How does a small protein hold on to a surface made largely of strands and loops, where exposed backbone, greasy side chains and charges lie side by side? Each calls for a different partner, and every polar group that is covered must be repaid for the water it loses. Our target is a HEPN domain-containing protein from the DPANN group, and our binder is a 65-residue miniprotein. All structures here are predictions, and every effect on binding is computed from them rather than measured.

Target sequence: MKEIRIVLDRANELIKRADHMFYITYPLIKDNKLIITMAENISNGMSHAMDAILMYERLYKRISIYPEDFNVKMGIFRDSIAKRYNIEKEHINLIRDLKMFLEERKNSGAEFMKNDKYAFFNQKQELKSLGLDRIKQNLNMSKEFIRKVNGILTNVTTRF

Starting binder: MKEVDLHLSDNFLKSPNGREKLEEMEEKLKDLISAAGKSPPGSPSDSPLDKEELEDFYEELKKAL

The predicted pose of the binder on its target:
């Protein structure tokens, strides 16, 4: 139970950091590299919230023991958990898409920034991009997702 | 003042295929510029570059070649 709370608290903290960067830090500094930092906080925050639910479901043996591999965890979450808690398909897609975007970025040798957008060529020489308009949408979706996860897990914390 | 920045990593530039990859990027940008204005809506993790942004990226890449 304490481990689940720690993971969920970290998820909430990361989303709050992304929100502060979008509404306060970015308007003041206007550094387009913050687009990636915000994306990382959103992605990690949503992943930690997913992990909290997986740990809860594992605690009650509703799912089998699973490895820490992201793709395995996403499969279990999508196939076994999302329907039970009526989690929006859009939220599931965001977790996957943003994680893949950030993983591809790590291996890029060429990046470009202009007009509140960040772009890079991936290993397949495909141009990938992310802008402040999309970050706002992702941030709003992440808030909806984490609010739902907080609601699901609140009864566990109040029992103790 | 333009908020434009191109960064090419040193490891990429020194790789055995680095110049060939830069030339591929240049060709891909030309194709994207020709196709700009017919781009479908992107995924939640994408914000496609418009034609002007693609042209600016292309010109900055040419300076590096």
């Amino acid at each position: 139970m304490k481990e689940i709370r720690i993971v969920l608290d970290r998820a909430n903290e990361l989303i709050k950091r992304a929100d502060h960067m979008f509404y306060i830090t970015y308007p003041l500094i206007k550094d387009n590299k913050l687009i990636i930092t915000m994306a990382e906080n959103i992605s990690n925050g949503m992943s930690h919230a997913m992990d909290a639910i997986l740990m809860y479901e594992r605690l009650y043996k509703r799912i089998s023991i699973y490895p820490e591999d992201f793709n395995v965890k996403m499969g279990i979450f999508r196939d076994s958990i999302a329907k039970r808690y009526n989690i929006e398909k859009e939220h599931i897609n965001l977790i996957r898409d943003l994680k893949m975007f950030l993983e591809e970025r790590k291996n890029s040798g060429a990046e470009f920034m202009k007009n509140d957008k960040y772009a890079f060529f991936n290993q397949k020489q495909e141009l990938k991009s992310l802008g402040l308009d999309r970050i706002k949408q992702n941030l709003n979706m992440s808030k909806e997702f984490i609010r739902k996860v907080n609601g699901i897990l609140t009864n566990v914390t109040t029992r103790f | 003042m333009k908020e434009v920045d191109l960064h090419l990593s040193d490891n990429f530039l020194k790789s055995p295929n680095g110049r060939e990859k830069l030339e591929e990027m240049e060709e891909k940008l030309k194709d994207l510029i020709s196709a700009a204005g017919k781009s479908p809506p992107g995924s939640p993790s994408d914000s496609p570059l418009d034609k002007e942004e693609l042209e600016d990226f292309y010109e900055e890449l040419k300076k590096a070649l």

At the outset, the binder's short strand pairs with the target backbone at Glu111 and Met113. Its second helix lies against target Phe121 and Leu127, a long loop follows Ser129 to Gly131, and its third helix meets Phe112, Lys114 and Lys117. Edits always refer to the binder, and each variant is compared with the parent sequence, the best design up to that point.

Q: What do E3P, in the opening loop, and D5R, in the strand, do together?

A: The variant ranks better and becomes the parent sequence. Pro3 only grazes target Met113, and Arg5 keeps the backbone hydrogen bond that Asp5 made to that residue. Binder His7 gains a hydrogen bond to Glu111. Removing acids and adding a base near target Asp31 and Asp116 plausibly improves the charge match, though neither edit can take sole credit.

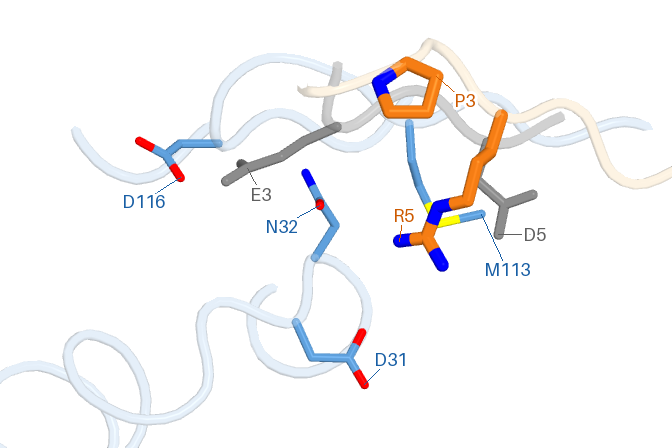
D5R and E3P near target Asp31, Met113 and Asp116, with old side chains gray, new ones orange and target residues blue. Dashes in these pictures mark polar contacts in a single prediction; only those that persist from model to model count as bonds in the text.

Q: Suppose we add aromatic rings, with K2W, V4W and L6W near the N-terminus and L32Y in the second helix?

A: This is predicted to bind far more weakly. Trp2 rests against target Lys30 but lacks the old backbone hydrogen bond to Lys114. Trp4 adds contact with Phe112, while Trp6 hardly reaches that ring, which Leu6 used to cover. Tyr32 stays on Leu127. The tryptophans may be too bulky for this stretch, but their effects cannot be separated.

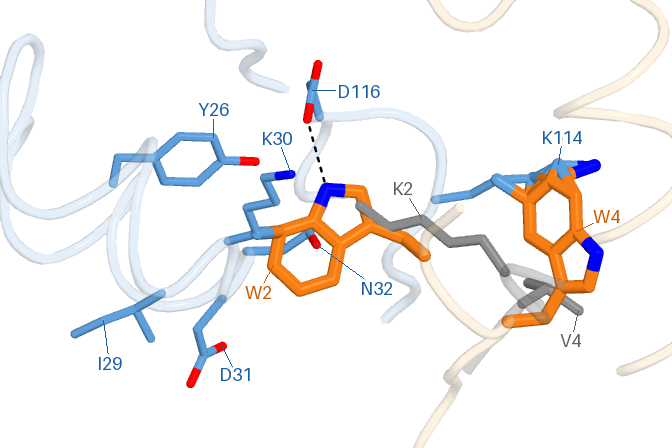
V4W and K2W with target residues including Lys30, Lys114 and Asp116.

Q: And L32H alone, in the second helix?

A: It ranks about the same, so the parent sequence stays. Histidine leans on target Leu127 as leucine did, suggesting that this spot tolerates some polarity when the contact survives.

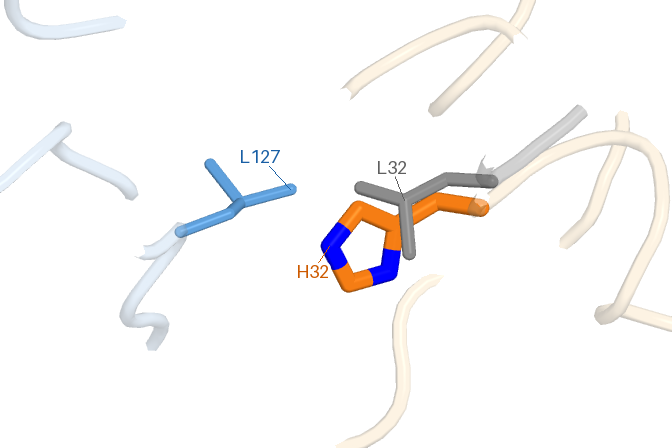
L32H beside target Leu127.

Q: Valine favors strands, so how does R5V fare?

A: It comes out behind in the prediction. Val5 keeps the backbone bond and the packing with target Met113, but binder Leu6 slips off Phe112 and Leu49 off Leu127. The immediate contacts don't explain the drop; losing a positive charge near target Asp31 might.

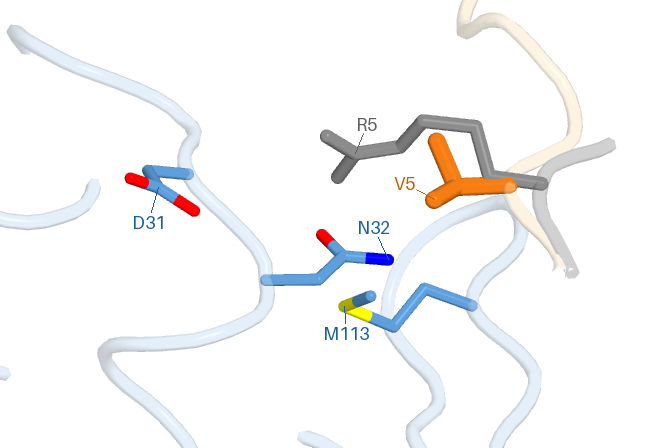
R5V with target Asp31, Asn32 and Met113.

Q: What about K21L in the second helix, with E53I, L54P and F57H in the third?

A: We expect a much weaker binder, and the prediction cannot place it reliably, so its contacts are unknown. In the parent sequence, Glu53 bonds to target Asn115 and Lys117, Phe57 covers Phe112 and Ala119, and Lys21 meets Gln125. Replacing them while adding a helix-breaking proline could damage both interface and fold.

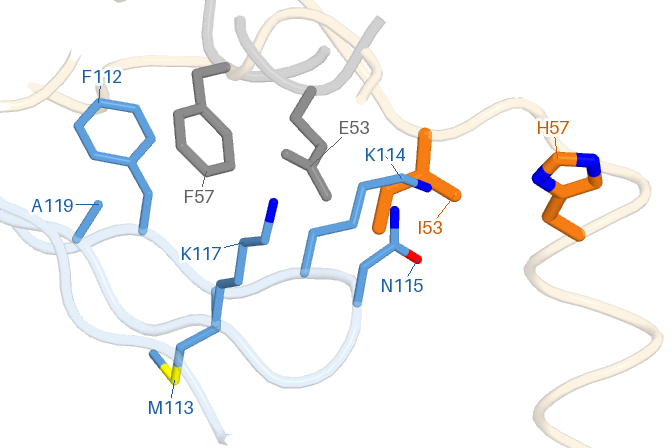
E53I and F57H, laid onto the earlier design's pose, near target Phe112, Asn115, Lys117 and Ala119.

Q: How does the design respond to S47A in the long loop and F57M in the third helix?

A: The pair is expected to hurt. Ser47 hydrogen-bonds to target Ser129, Gly131 and Asp133, whereas alanine, with no hydroxyl, merely brushes Ser129. Met57 keeps Phe112 and reaches Leu127, but gives up Lys114 and Ala119. Either change could be responsible.

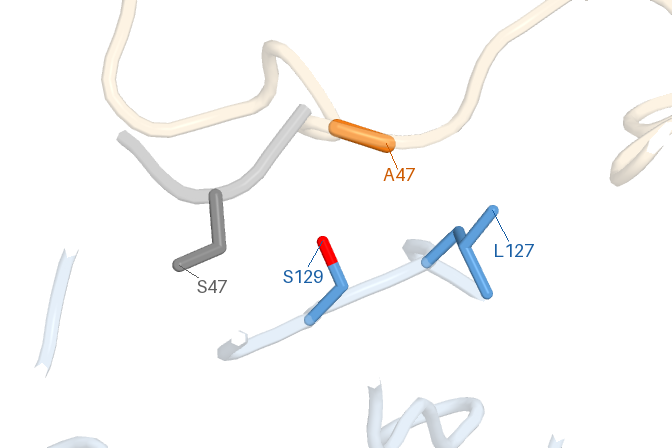
S47A near target Leu127 and Ser129, with the old binder laid onto the new pose.

Q: Now take L6N in the strand and E53Y in the third helix. What happens?

A: The variant ranks worse. Tyr53 hydrogen-bonds to the target backbone at Phe112, Lys117 and Ala119, but sacrifices glutamate's salt bridge to Lys117 and its bond to Asn115. Asn6 offers Phe112 a polar neighbor in place of a greasy one, and binder Arg5 loses its pairing with Met113. The new contacts apparently fail to repay these losses.

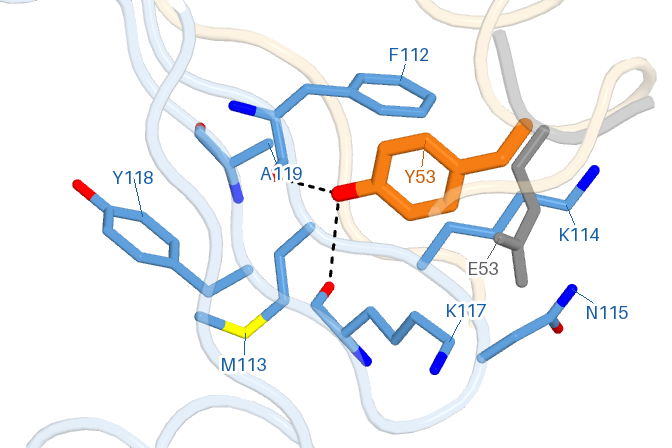
E53Y among target Phe112, Lys114, Asn115, Lys117 and Ala119.

Q: Does a negative charge in the long loop, S45D, make a difference?

A: The predicted binding is essentially unchanged, and the edit is not kept. Like serine, the aspartate only skims target Arg134, and it just brushes Ser129. No salt bridge forms, so the position seems peripheral.

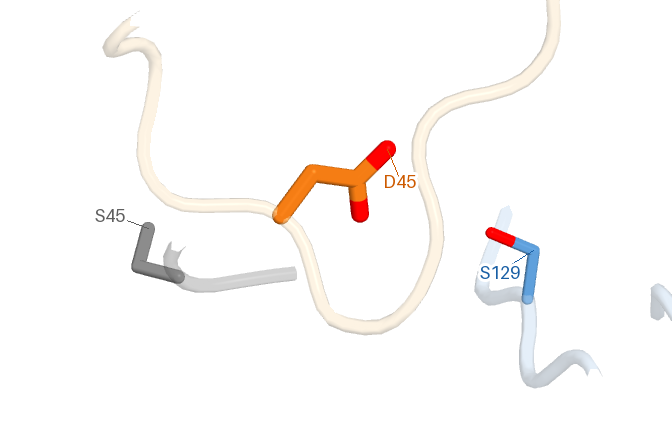
S45D near target Ser129, with the old binder laid onto the new pose.

Q: What follows from F12L, in the first helix?

A: The variant is predicted to bind more tightly and is the new parent sequence. Leucine sits against target Gly109, as phenylalanine did. Binder Ser9 now settles there too, and Arg5 forms a salt bridge with target Asp31, while Lys21 draws back from Gln125. Glycine exposes bare backbone, and the smaller side chain may allow a closer approach.

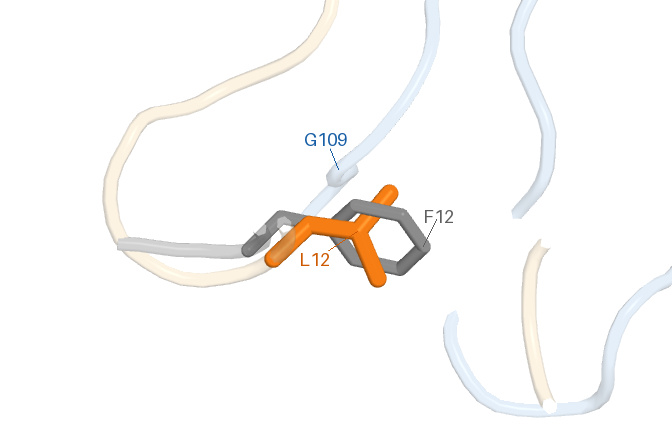
F12L beside target Gly109.

Q: Consider L8Y in the strand, E24F and L32G in the second helix, and D50N in the long loop. Where does that leave us?

A: Far behind in the prediction. Tyr8 retains target Ala110, Phe24 gains Gln125, and position 50 remains marginal. Gly32, however, abandons Leu127, and binder Lys28 loses Phe121. Glycine removes hydrophobic cover and loosens helices, making it a plausible but unproven culprit.

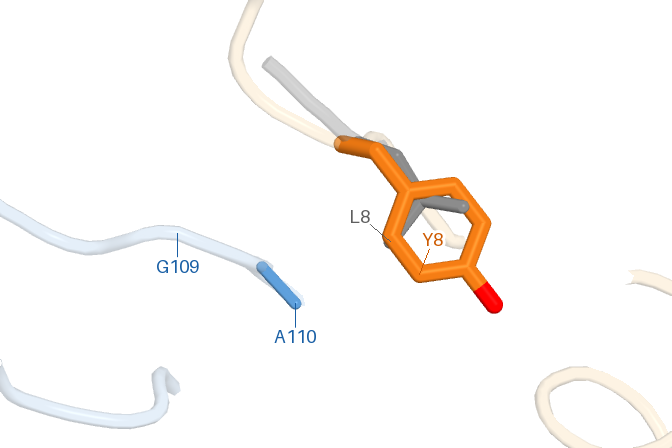
L8Y beside target Gly109 and Ala110.

Q: What if L32G comes instead with E24Q in the same helix, and E53Y and D56F in the third?

A: This ranks far worse too. Target Leu127 again loses its partner at position 32, while Gln24 stays at the fringe. Tyr53 and Phe56 spread over Phe112 and Lys114, but the salt bridges to Lys117 and Lys114 vanish. Those lysines probably prefer carboxylates to rings, although the glycine may account for much of the damage.

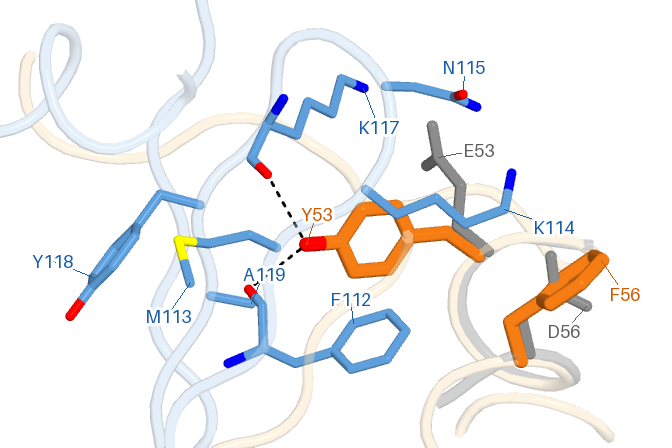
E53Y and D56F with target Phe112, Lys114, Asn115, Lys117 and Ala119.

Q: How about M1N and K2S at the N-terminus, S9T just past the strand, and K21I in the second helix?

A: The combination is expected to help, and all its edits enter the parent sequence. Asn1 hydrogen-bonds to target Lys114, where methionine had no lasting contact. Ser2 keeps the backbone bond to Lys114 and trades a salt bridge with Asp116 for hydrogen bonds to Asn115. Thr9 adds bonds to the backbone of Ser108 and Gly109, and binder Asn11 now reaches that of Lys106 and Asn107. Ile21 remains marginal, and Arg5 loses its bridge to Asp31. Small polar groups seem to secure both ends of the strand, though no edit is isolated.

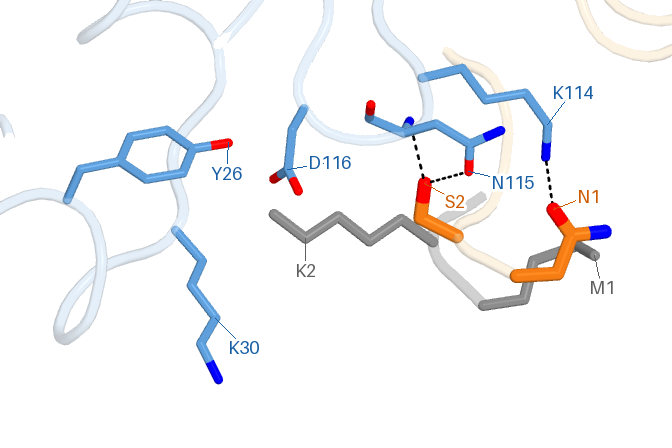
K2S and M1N with target Lys114, Asn115 and Asp116.

Q: What is the effect of K28D in the second helix together with L49F in the long loop?

A: The variant is expected to be a far weaker binder. Asp28 still touches target Phe121, now with a short acidic side chain. Phe49 keeps Leu127 and Ser129 and extends to Lys117 and Ala119, where binder Glu53 and Phe57, respectively, lose packing. Charge reversal and crowding are both candidates.

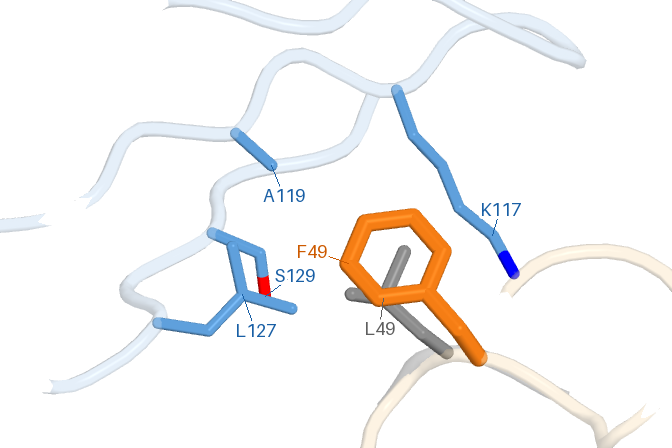
L49F, in the variant also carrying K28D, with target Lys117, Ala119, Leu127 and Ser129.

Q: What does L49F do by itself?

A: It is predicted to bind more weakly, though by less than the pair. Again the ring reaches target Lys117 and Ala119 at the expense of binder Glu53 and Phe57. It seems to take space its neighbors were already using well.

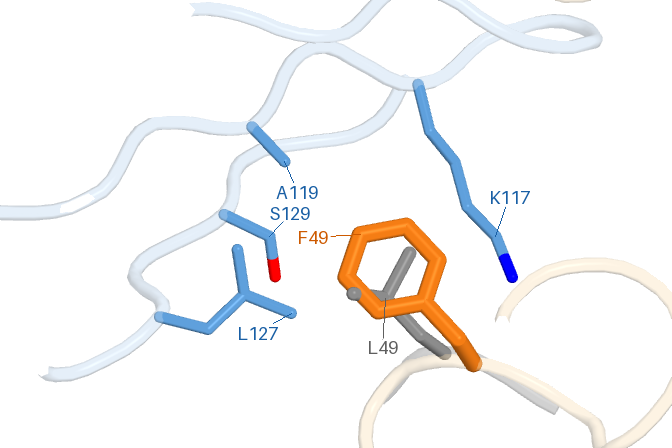
L49F alone with target Lys117, Ala119, Leu127 and Ser129.

Q: Where do L6F in the strand, L29Q in the second helix, S47I in the long loop and L54I in the third helix take us?

A: The variant ranks much worse. Phe6 keeps target Phe112, and position 54 stays at the edge of Leu127. But Gln29 and binder Lys28 both leave Phe121, and Ile47 forfeits the hydrogen bonds to Ser129 and Gly131. As with alanine there, the missing hydroxyl may matter, as may uncovering Phe121.

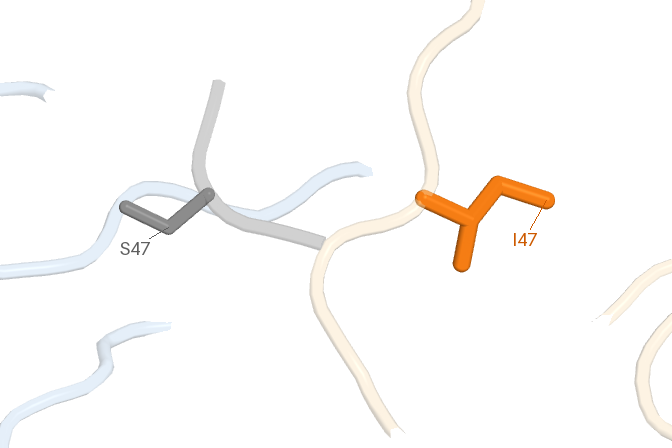
S47I, with the old binder laid onto the new pose and no target residue close enough to be drawn.

Q: And K28D by itself?

A: It is expected to hurt badly. Contact with target Phe121 persists, and elsewhere binder Met25 merely replaces Glu24 against Gln125, so the contacts alone don't explain so large a fall. Lysine's long hydrocarbon stem and positive tip probably suit an aromatic ring much better than a carboxylate, which is costly to strip of water.

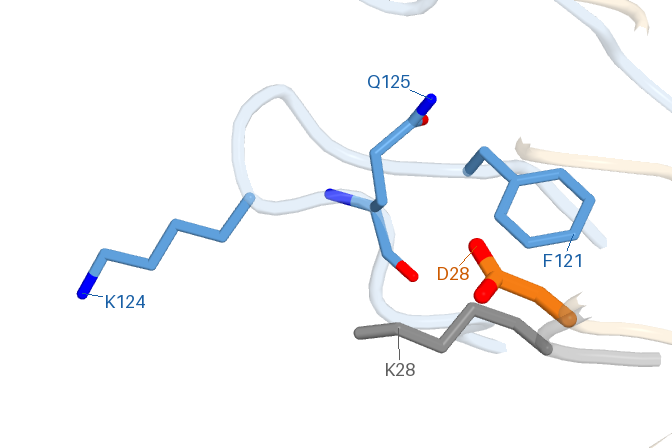
K28D with target Phe121, Lys124 and Gln125.

Q: What comes of V4Y and R5V near the N-terminus, M25Y in the second helix and D46S in the long loop?

A: This one comes out behind in the prediction. Tyr4 gains packing with target Phe112 and Lys114, Tyr25 adds Gln125 to methionine's contacts, Val5 stays paired with Met113, and Ser46 is peripheral. Meanwhile, binder Asn1 and Ser2 lose hydrogen bonds to Lys114 and the Asn115 backbone. That may contribute, as may R5V, which was unfavorable alone in an earlier parent sequence.

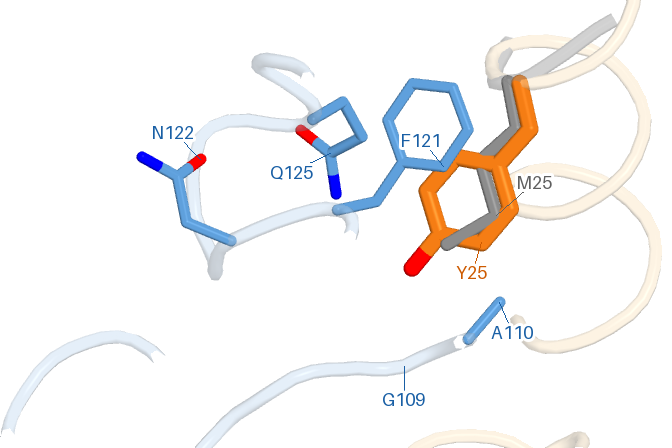
M25Y with target Gly109, Ala110, Phe121 and Gln125.

The best design overall carries M1N, K2S, E3P, D5R, S9T, F12L and K21I. It ranks far better than the starting binder, and its interface is predicted with confidence.

Final binder: NSPVRLHLTDNLLKSPNGREILEEMEEKLKDLISAAGKSPPGSPSDSPLDKEELEDFYEELKKAL

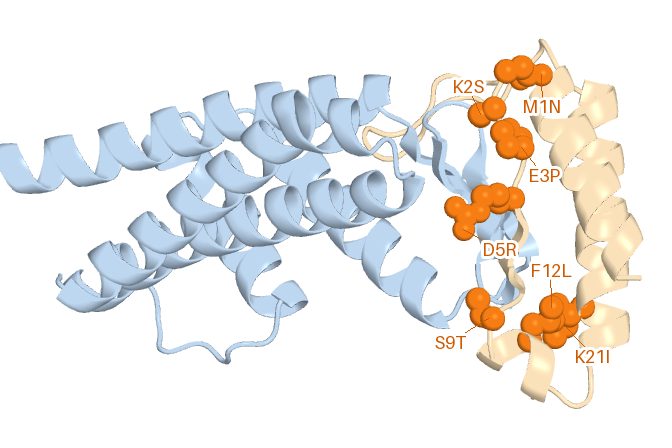
The final complex, with the target pale blue, the binder pale orange and side chains that differ from the start as orange spheres.

So what does this target want? The predictions favor a strand paired with target Glu111 and Met113 through binder His7 and Arg5, with arginine preferred to valine. They favor leucine over phenylalanine at 12, against Gly109, and, as a group, small polar residues at 1, 2 and 9.

In the favored design, binder Leu6 and Phe57 cover target Phe112, Met25, Lys28 and Leu29 cover Phe121, and Leu32 and Leu49 meet Leu127, with histidine tolerated at 32. Around them, Ser47 bonds to Ser129 and Gly131, while Glu53 and Asp56 pair with Lys117 and Lys114.

The clearest things to avoid are aspartate at 28 and phenylalanine at 49. Combined edits also argue, less directly, against glycine at 32, proline in the third helix, losing the hydroxyl at 47, tryptophans near the N-terminus and rings in place of the acids at 53 and 56. In these predictions, extra contact seldom pays when it displaces a partner that already fits.